# Mutations in a minibinder against a bacterial toxin

The target was a bacterial toxin, with the sequence: MIFDWNNEKNMMLKRNRNISFEQIIVAIEQDGLLDILENPNKEKYANQLLLLVKIDRYVYVVPCVLENNICFLKTIFPSRKYTAKYLDWEGEENE

The starting minibinder had the sequence: NSKENAKKVAKFEEILRRYIEEGKIEVYDEAMKFIKENIDNKEKADKLLKRIEERVKKAKKPVRVKLIVLSFATEAENLLASQ

Structure prediction before any mutation:
Amino acid sequence: MIFDWNNEKNMMLKRNRNISFEQIIVAIEQDGLLDILENPNKEKYANQLLLLVKIDRYVYVVPCVLENNICFLKTIFPSRKYTAKYLDWEGEENE
Amino acid sequence: NSKENAKKVAKFEEILRRYIEEGKIEVYDEAMKFIKENIDNKEKADKLLKRIEERVKKAKKPVRVKLIVLSFATEAENLLASQ
């Protein structure tokens, strides 16, 4: 699978959110991909998937369009909802 | 036969949507069985299934299997649609 993105969007994410598509790729390769969901707003975002990616203590949501083995990444935002759901759901043991 | 092919593509997309939502091995098996049974060119179907299986064997987590299956979806649908 090939990941691609708009370079101006990536520069804006780096500047404004201190996150990049490169960090997403690294996290996916290092077992940080937690889940893949359909975008619940199918009327506006038909055929979009949501990649749920763990980086540090947060889950980031990465909307994307997958066509012909190219996964085009649209943006990156952290999610308190998915952070609670997926990190709490893992059932980590306290030590 | 074009109408029959479109029904097969729609059915496969339904299986994939359930797989995205549920992530269960039973739905994975249903998708693989569908490819085997519904792509008429059995040589192409077997090659596709082998490529999927080889990548799935290397997957360490269930979400990686989901990603692999989704990455082959277009190829499977093209085979279903063009027969």
């Amino acid at each position: 699978m090939i990941f691609d993105w708009n370079n101006e969007k990536n520069m804006m994410l780096k500047r404004n959110r201190n996150i990049s598509f490169e960090q997403i790729i690294v996290a996916i390769e290092q077992d940080g991909l937690l889940d893949i969901l359909e975008n619940p707003n199918k009327e506006k975002y038909a055929n979009q998937l949501l990649l749920l990616v763990k980086i540090d203590r947060y889950v980031y949501v990465v909307p994307c369009v997958l066509e012909n083995n190219i996964c085009f990444l649209k943006t990156i935002f952290p999610s308190r909802k998915y952070t609670a759901k997926y990190l709490d759901w893992e059932g980590e043991e306290n030590e | 036969n074009s109408k029959e092919n479109a029904k097969k593509v729609a059915k496969f997309e339904e299986i994939l949507r359930r797989y995205i939502e549920e992530g269960k091995i039973e739905v994975y098996d249903e998708a693989m069985k569908f490819i085997k049974e519904n792509i008429d060119n059995k040589e192409k179907a077997d090659k596709l299934l082998k490529r999927i299986e080889e990548r799935v064997k290397k997957a360490k987590k269930p979400v990686r299997v989901k990603l692999i299956v989704l990455s082959f979806a277009t190829e499977a649908e093209n085979l279903l649609a063009s027969q």

All structures and binding outcomes described here were predicted by computer, not measured.

## Binder helix 1

Step 1 introduced I20R, and predicted binding was weaker than for the parent, the best design so far. Binder Ile20 had rested against target Leu37 and Glu38, whereas the variant could not be placed reliably. Although arginine can pair with glutamate, this spot may have suited a compact nonpolar side chain better.

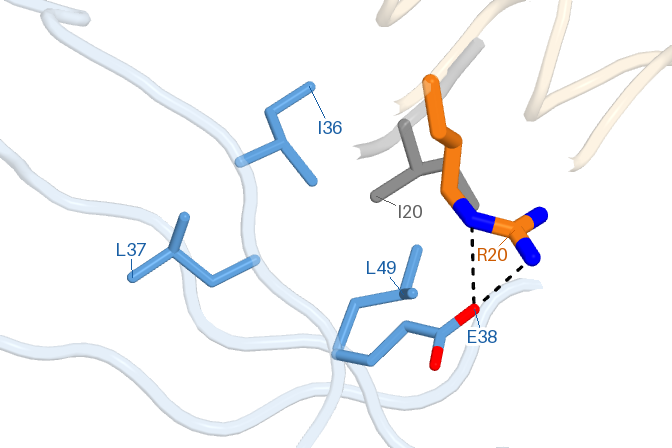
I20R, with the old side chain in gray, the new one in orange, and target Ile36, Leu37, Glu38 and Leu49 in blue. Throughout, dashed lines are the polar contacts of just the one model drawn; the discussion ignores those that don't recur across predictions.

Step 2, E13R, came out ahead in the prediction and became the parent. Neither glutamate nor arginine at this position touched the target consistently, so the contacts did not explain the gain. The charge reversal may have acted at a distance or within the binder.

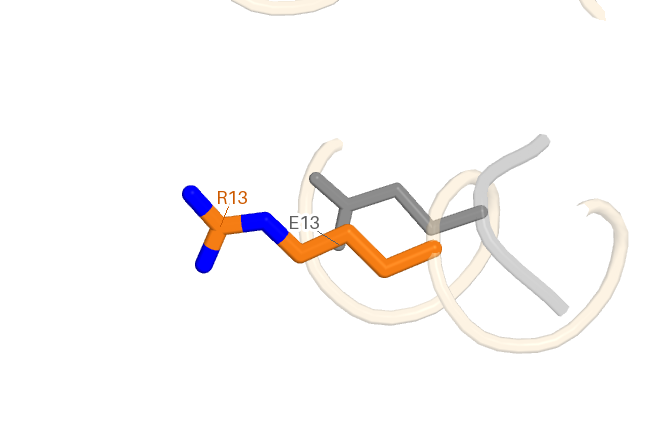
E13R, with no target residue near enough to be drawn.

## Binder helix 4

Step 3 combined V63N and T74D, and the pair fell behind in the prediction, with no dependable model of the complex. Binder Val63 had sat against the target stretch from Leu33 to Ile36, while Thr74 had only grazed target Leu66, Glu67 and Asn68. A polar amide probably suited the nonpolar Leu33 and Ile36 poorly, though Glu67 could also have repelled the new aspartate.

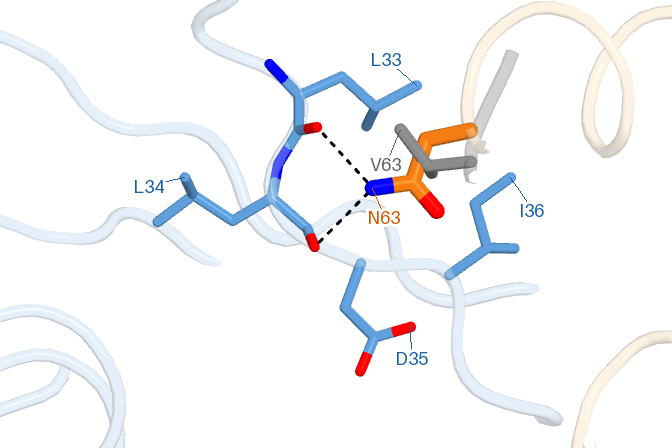
V63N beside target Leu33, Leu34, Asp35 and Ile36.

With K66Y and S71T in step 4, predicted binding was much weaker and the binder's placement became uncertain. Binder Lys66 had formed a salt bridge with target Asp35, lain against Ile36 and hydrogen-bonded to its backbone. Binder Ser71 had lightly touched target Met1, Leu66 and Asn69. Either the rigid, uncharged tyrosine or threonine's extra methyl group could have been responsible.

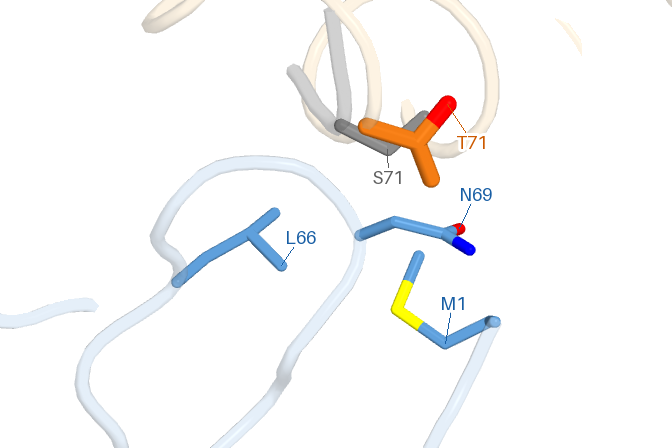
S71T, with the variant overlaid on the parent's pose, near target Met1, Leu66 and Asn69.

Step 5, R64Y with L70S, came out far behind in the prediction and gave no reliable bound structure. Binder Arg64 had only brushed target Ile28 and Leu33, but Leu70 had leaned on target Ile36. A small polar serine plausibly gave up that hydrophobic contact, although its effect could not be separated from the tyrosine's.

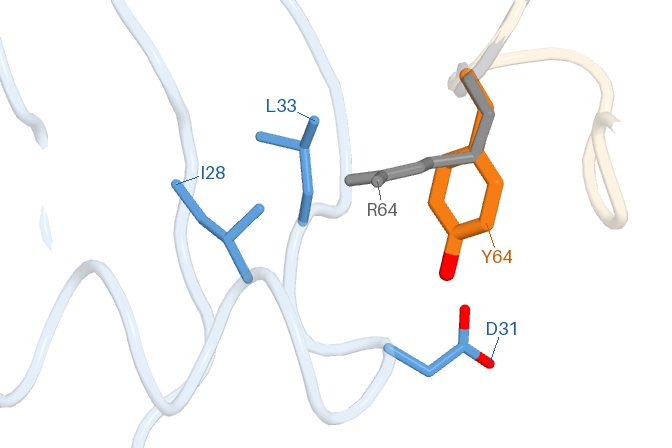
R64Y, with the variant overlaid on the parent's pose, near target Ile28, Asp31 and Leu33.

## Across binder helices 1, 3 and 4

Step 6 paired A6K in helix 1 with R55Q in helix 3. Predicted binding was much stronger, and both mutations joined E13R in the parent. Binder position 6 had no consistent target contact before or after. Arg55 had merely skimmed target Met1, whereas Gln55 hydrogen-bonded to the Met1 backbone and to target Asn69. Glutamine's shorter, neutral side chain can both donate and accept hydrogen bonds, which may have suited these loop residues, but neither mutation was tested alone.

Elsewhere, binder Leu67 gained packing against target Leu33 and Leu66, and Ser71 gained a backbone-to-backbone hydrogen bond with target Asn68. In exchange, binder Arg17 and Val63 lost their packing against target Glu38 and Leu34, respectively, and Lys66 lost its hydrogen bond to the target backbone.

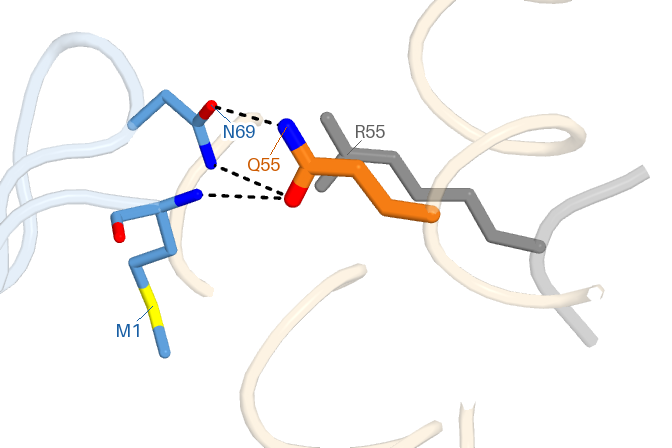
R55Q beside target Met1 and Asn69.

In step 7, I20R with K66S weakened predicted binding greatly, and no convincing complex emerged. In the parent, binder Ile20 lay against target Glu38, while Lys66 paired with target Asp35 and covered Ile36. I20R had already been unfavorable alone, and serine was probably too short to replace lysine's contacts.

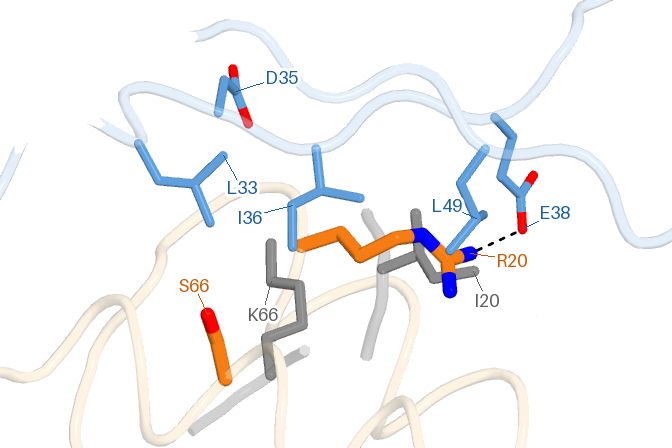
I20R and K66S with target Leu33, Asp35, Ile36, Glu38 and Leu49.

Step 8 made the single helix 4 mutation F72D, which finished far behind in the prediction. Binder Phe72 had rested on target Asn69, and the variant had no trustworthy placement. Aspartate offers little packing surface and is costly to remove from water, so it likely disrupted this contact or the binder's local structure.

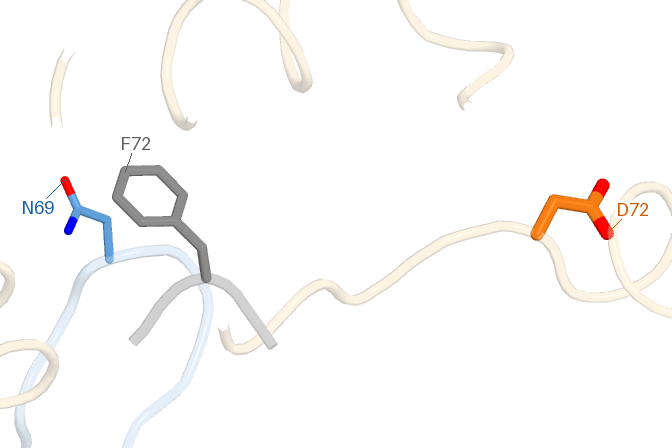
F72D, with the variant overlaid on the parent's pose, near target Asn69.

Q55D and F72H, in step 9, gave much weaker predicted binding. Binder Gln55 had bonded to target Met1 and Asn69, and Phe72 had lain against Asn69, but neither replacement kept a steady contact. Binder Ser71 and Leu67 also lost packing against target Asn69 and Leu33, respectively. New contacts from binder Arg17 to target Glu38 and from Lys61 to target Asp31 apparently did not compensate.

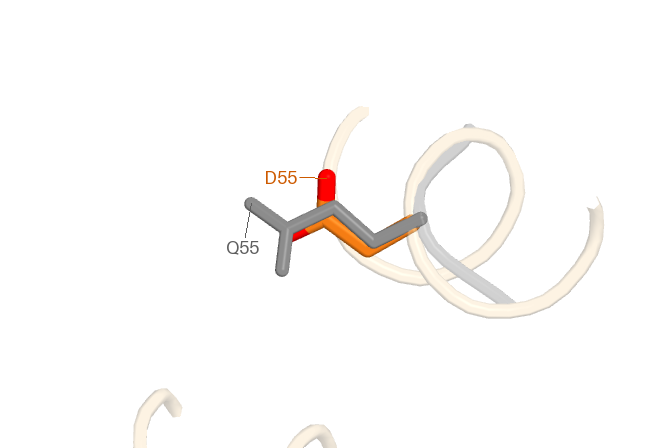
Q55D, with the parent overlaid on the variant's pose and no target residue near enough to be drawn.

Step 10 tested S71T alone, and predicted binding dropped sharply. Binder Ser71 had nestled against target Met1 and Asn69, with backbone-to-backbone hydrogen bonds to Asn68 and Asn69 and a further hydrogen bond to Asn69. Thr71 kept only the Met1 contact. Binder Gln55 also lost its hydrogen bonds, and Leu67 left target Leu66. The added methyl group probably prevented the close approach that this network required.

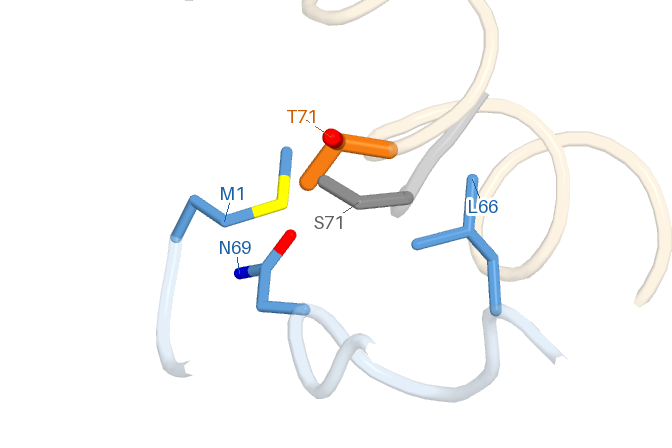
S71T beside target Met1, Leu66 and Asn69.

## Around binder position 63

Step 11 combined R17K and V63Y, which trailed the parent by a wide margin in the prediction and left the binding mode unresolved. Binder Arg17 had scarcely reached target Glu38, while Val63 had fitted against target Leu33, Asp35 and Ile36. Crowding by the large tyrosine ring was a plausible cause, though a contribution from R17K could not be excluded.

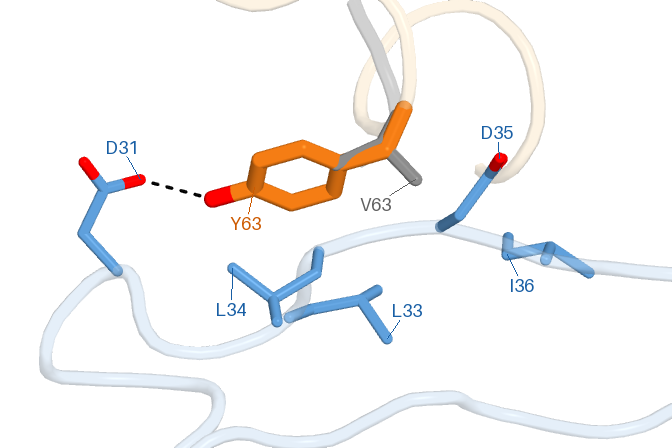
V63Y with target Asp31, Leu33, Leu34, Asp35 and Ile36.

V63I, in step 12, left predicted binding essentially unchanged, and the parent was retained. Binder Ile63 met the same target residues as valine, suggesting room for a slightly larger branched nonpolar side chain. The salt bridge between binder Lys66 and target Asp35 disappeared, so it may not have been essential.

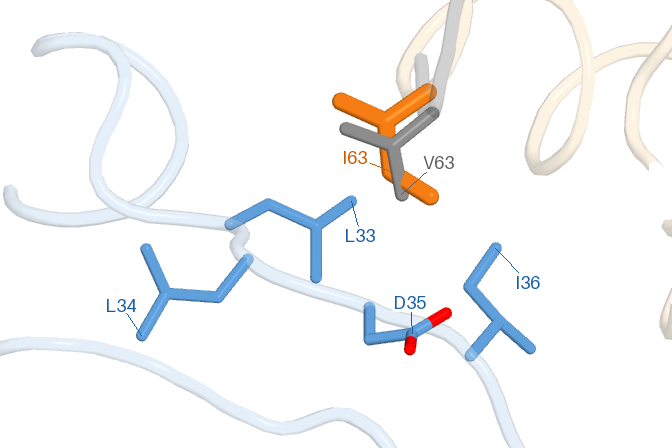
V63I beside target Leu33, Leu34, Asp35 and Ile36.

## Binder helices 3 and 4 and their connecting loop

Step 13, Q55L with R64N, came out far behind in the prediction. Leucine's side chain cannot hydrogen-bond, and binder position 55 lost its hold on target Met1 and Asn69, while Ser71 lost some of its contact with Asn69. Binder Arg64 had formed a salt bridge with target Glu29 in this parent, but the shorter, neutral Asn64 only grazed target Ile28. Either mutation could have outweighed a new salt bridge from binder Lys61 to target Asp31.

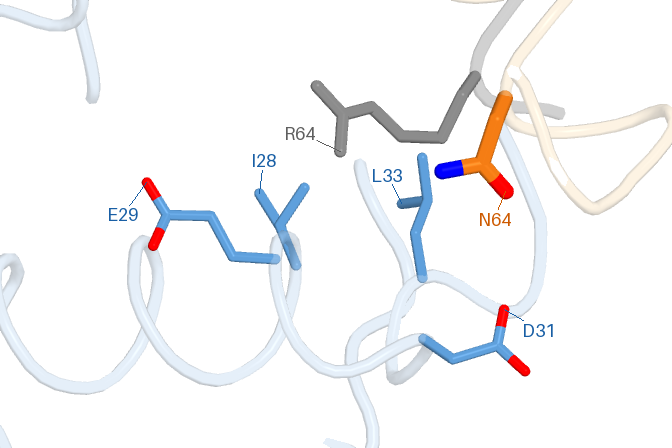
R64N with target Ile28, Glu29, Asp31 and Leu33.

Step 14 introduced L70F, and predicted binding was much weaker. Binder Leu70 had sat on target Ile36, whereas Phe70 met target Leu49 instead. Binder Ile20 gained contact with Ile36, but Lys66 lost its packing there, Leu67 left target Leu66, and Gln55 lost its bond to target Met1. The rigid ring seemed to shift the interface, suggesting that shape mattered as well as hydrophobicity.

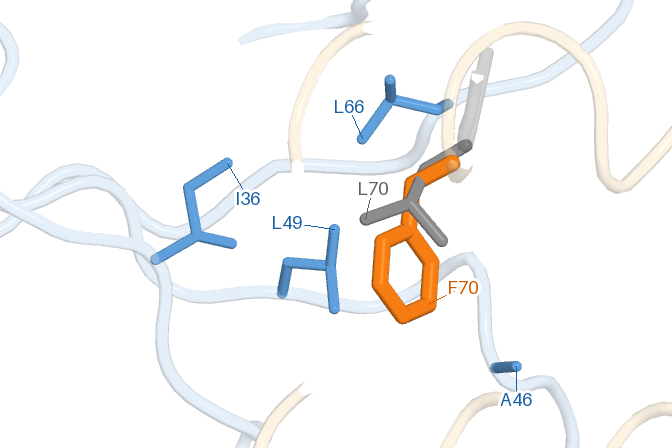
L70F among target Ile36, Ala46, Leu49 and Leu66.

In step 15, Q55S and K60N put the design far behind in the prediction. Binder Lys60, in the loop, had only brushed target Asp31, and neither new residue made steady contact. Ser55 was probably too short to reach target Met1 and Asn69, and binder Leu67 and Ser71 also lost contacts. Binder Lys61 gained a salt bridge with target Asp31, while Arg17 met target Glu38 but approached the like-charged Lys42. Neither mutation's share was isolated.

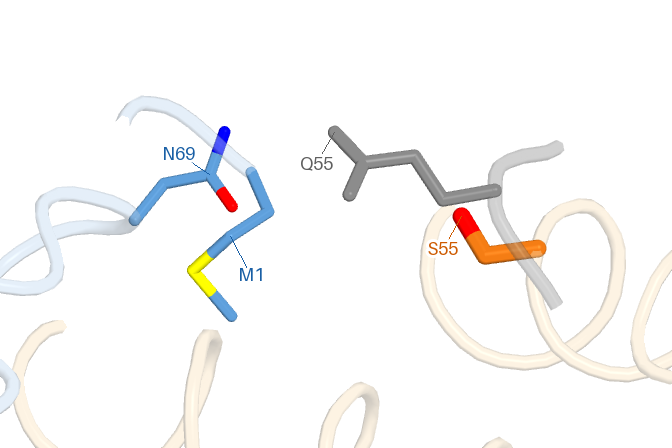
Q55S beside target Met1 and Asn69.

Step 16 paired K60R with K66F; predicted binding fell steeply, and the complex could not be modelled with confidence. K60R preserved the charge of a residue that had hardly touched target Asp31. K66F replaced a flexible, positive side chain lying across target Asp35 and Ile36 with a bulky ring, making it the likelier, though unproven, cause.

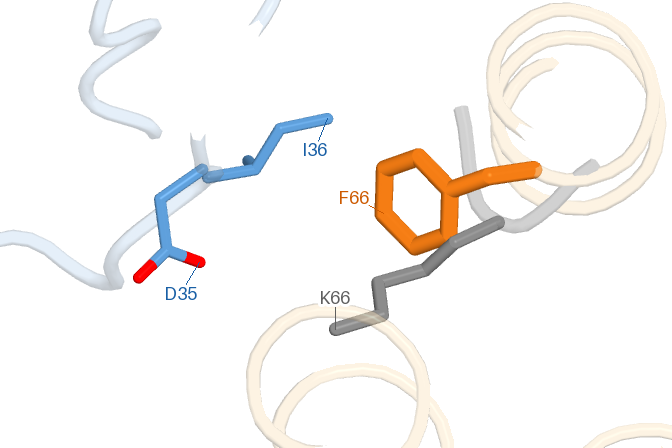
K66F beside target Asp35 and Ile36.

## The interface as a whole

The best design arose in step 6 and carried A6K, E13R and R55Q. Its interface was modelled with confidence, and its predicted binding was much stronger than that of the starting design.

Its sequence was: NSKENKKKVAKFREILRRYIEEGKIEVYDEAMKFIKENIDNKEKADKLLKRIEEQVKKAKKPVRVKLIVLSFATEAENLLASQ

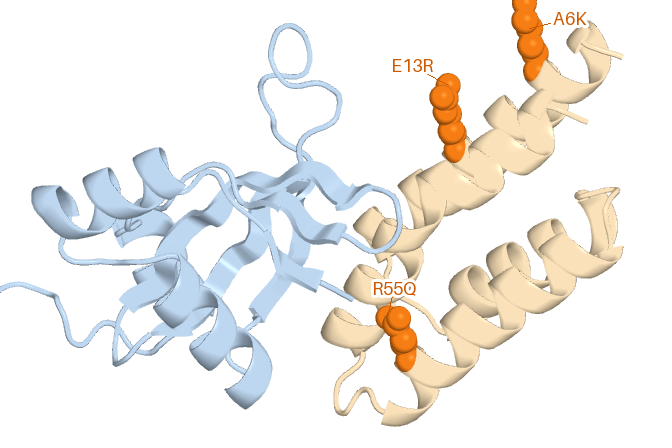
The final complex, with the target in pale blue, the binder in pale orange and the side chains changed by A6K, E13R and R55Q as orange spheres.

The predictions favored a binder whose helix 4 laid medium-sized aliphatic side chains over the nonpolar surface around target Leu33 and Ile36: valine or isoleucine at 63 and leucine at 70. Binder Leu67, never mutated, extended this patch to target Met1, Phe3 and Leu66. They also favored a close fit around target Met1, Asn68 and Asn69, with a small serine at binder position 71, phenylalanine at 72 and, judging from paired mutations, a hydrogen-bonding glutamine at 55.

Around this core, the favored design kept Ile20 against target Glu38 and set the positive Arg64 and Lys66 opposite target Glu29 and Asp35, although the value of those salt bridges was not isolated. Away from the contacts, arginine was preferred to glutamate at binder position 13. The clearest choices to avoid were arginine at 20, phenylalanine at 70, threonine at 71 and aspartate at 72. Paired mutations also argued against asparagine or tyrosine at 63, serine or aromatic rings at 66, and giving up Gln55.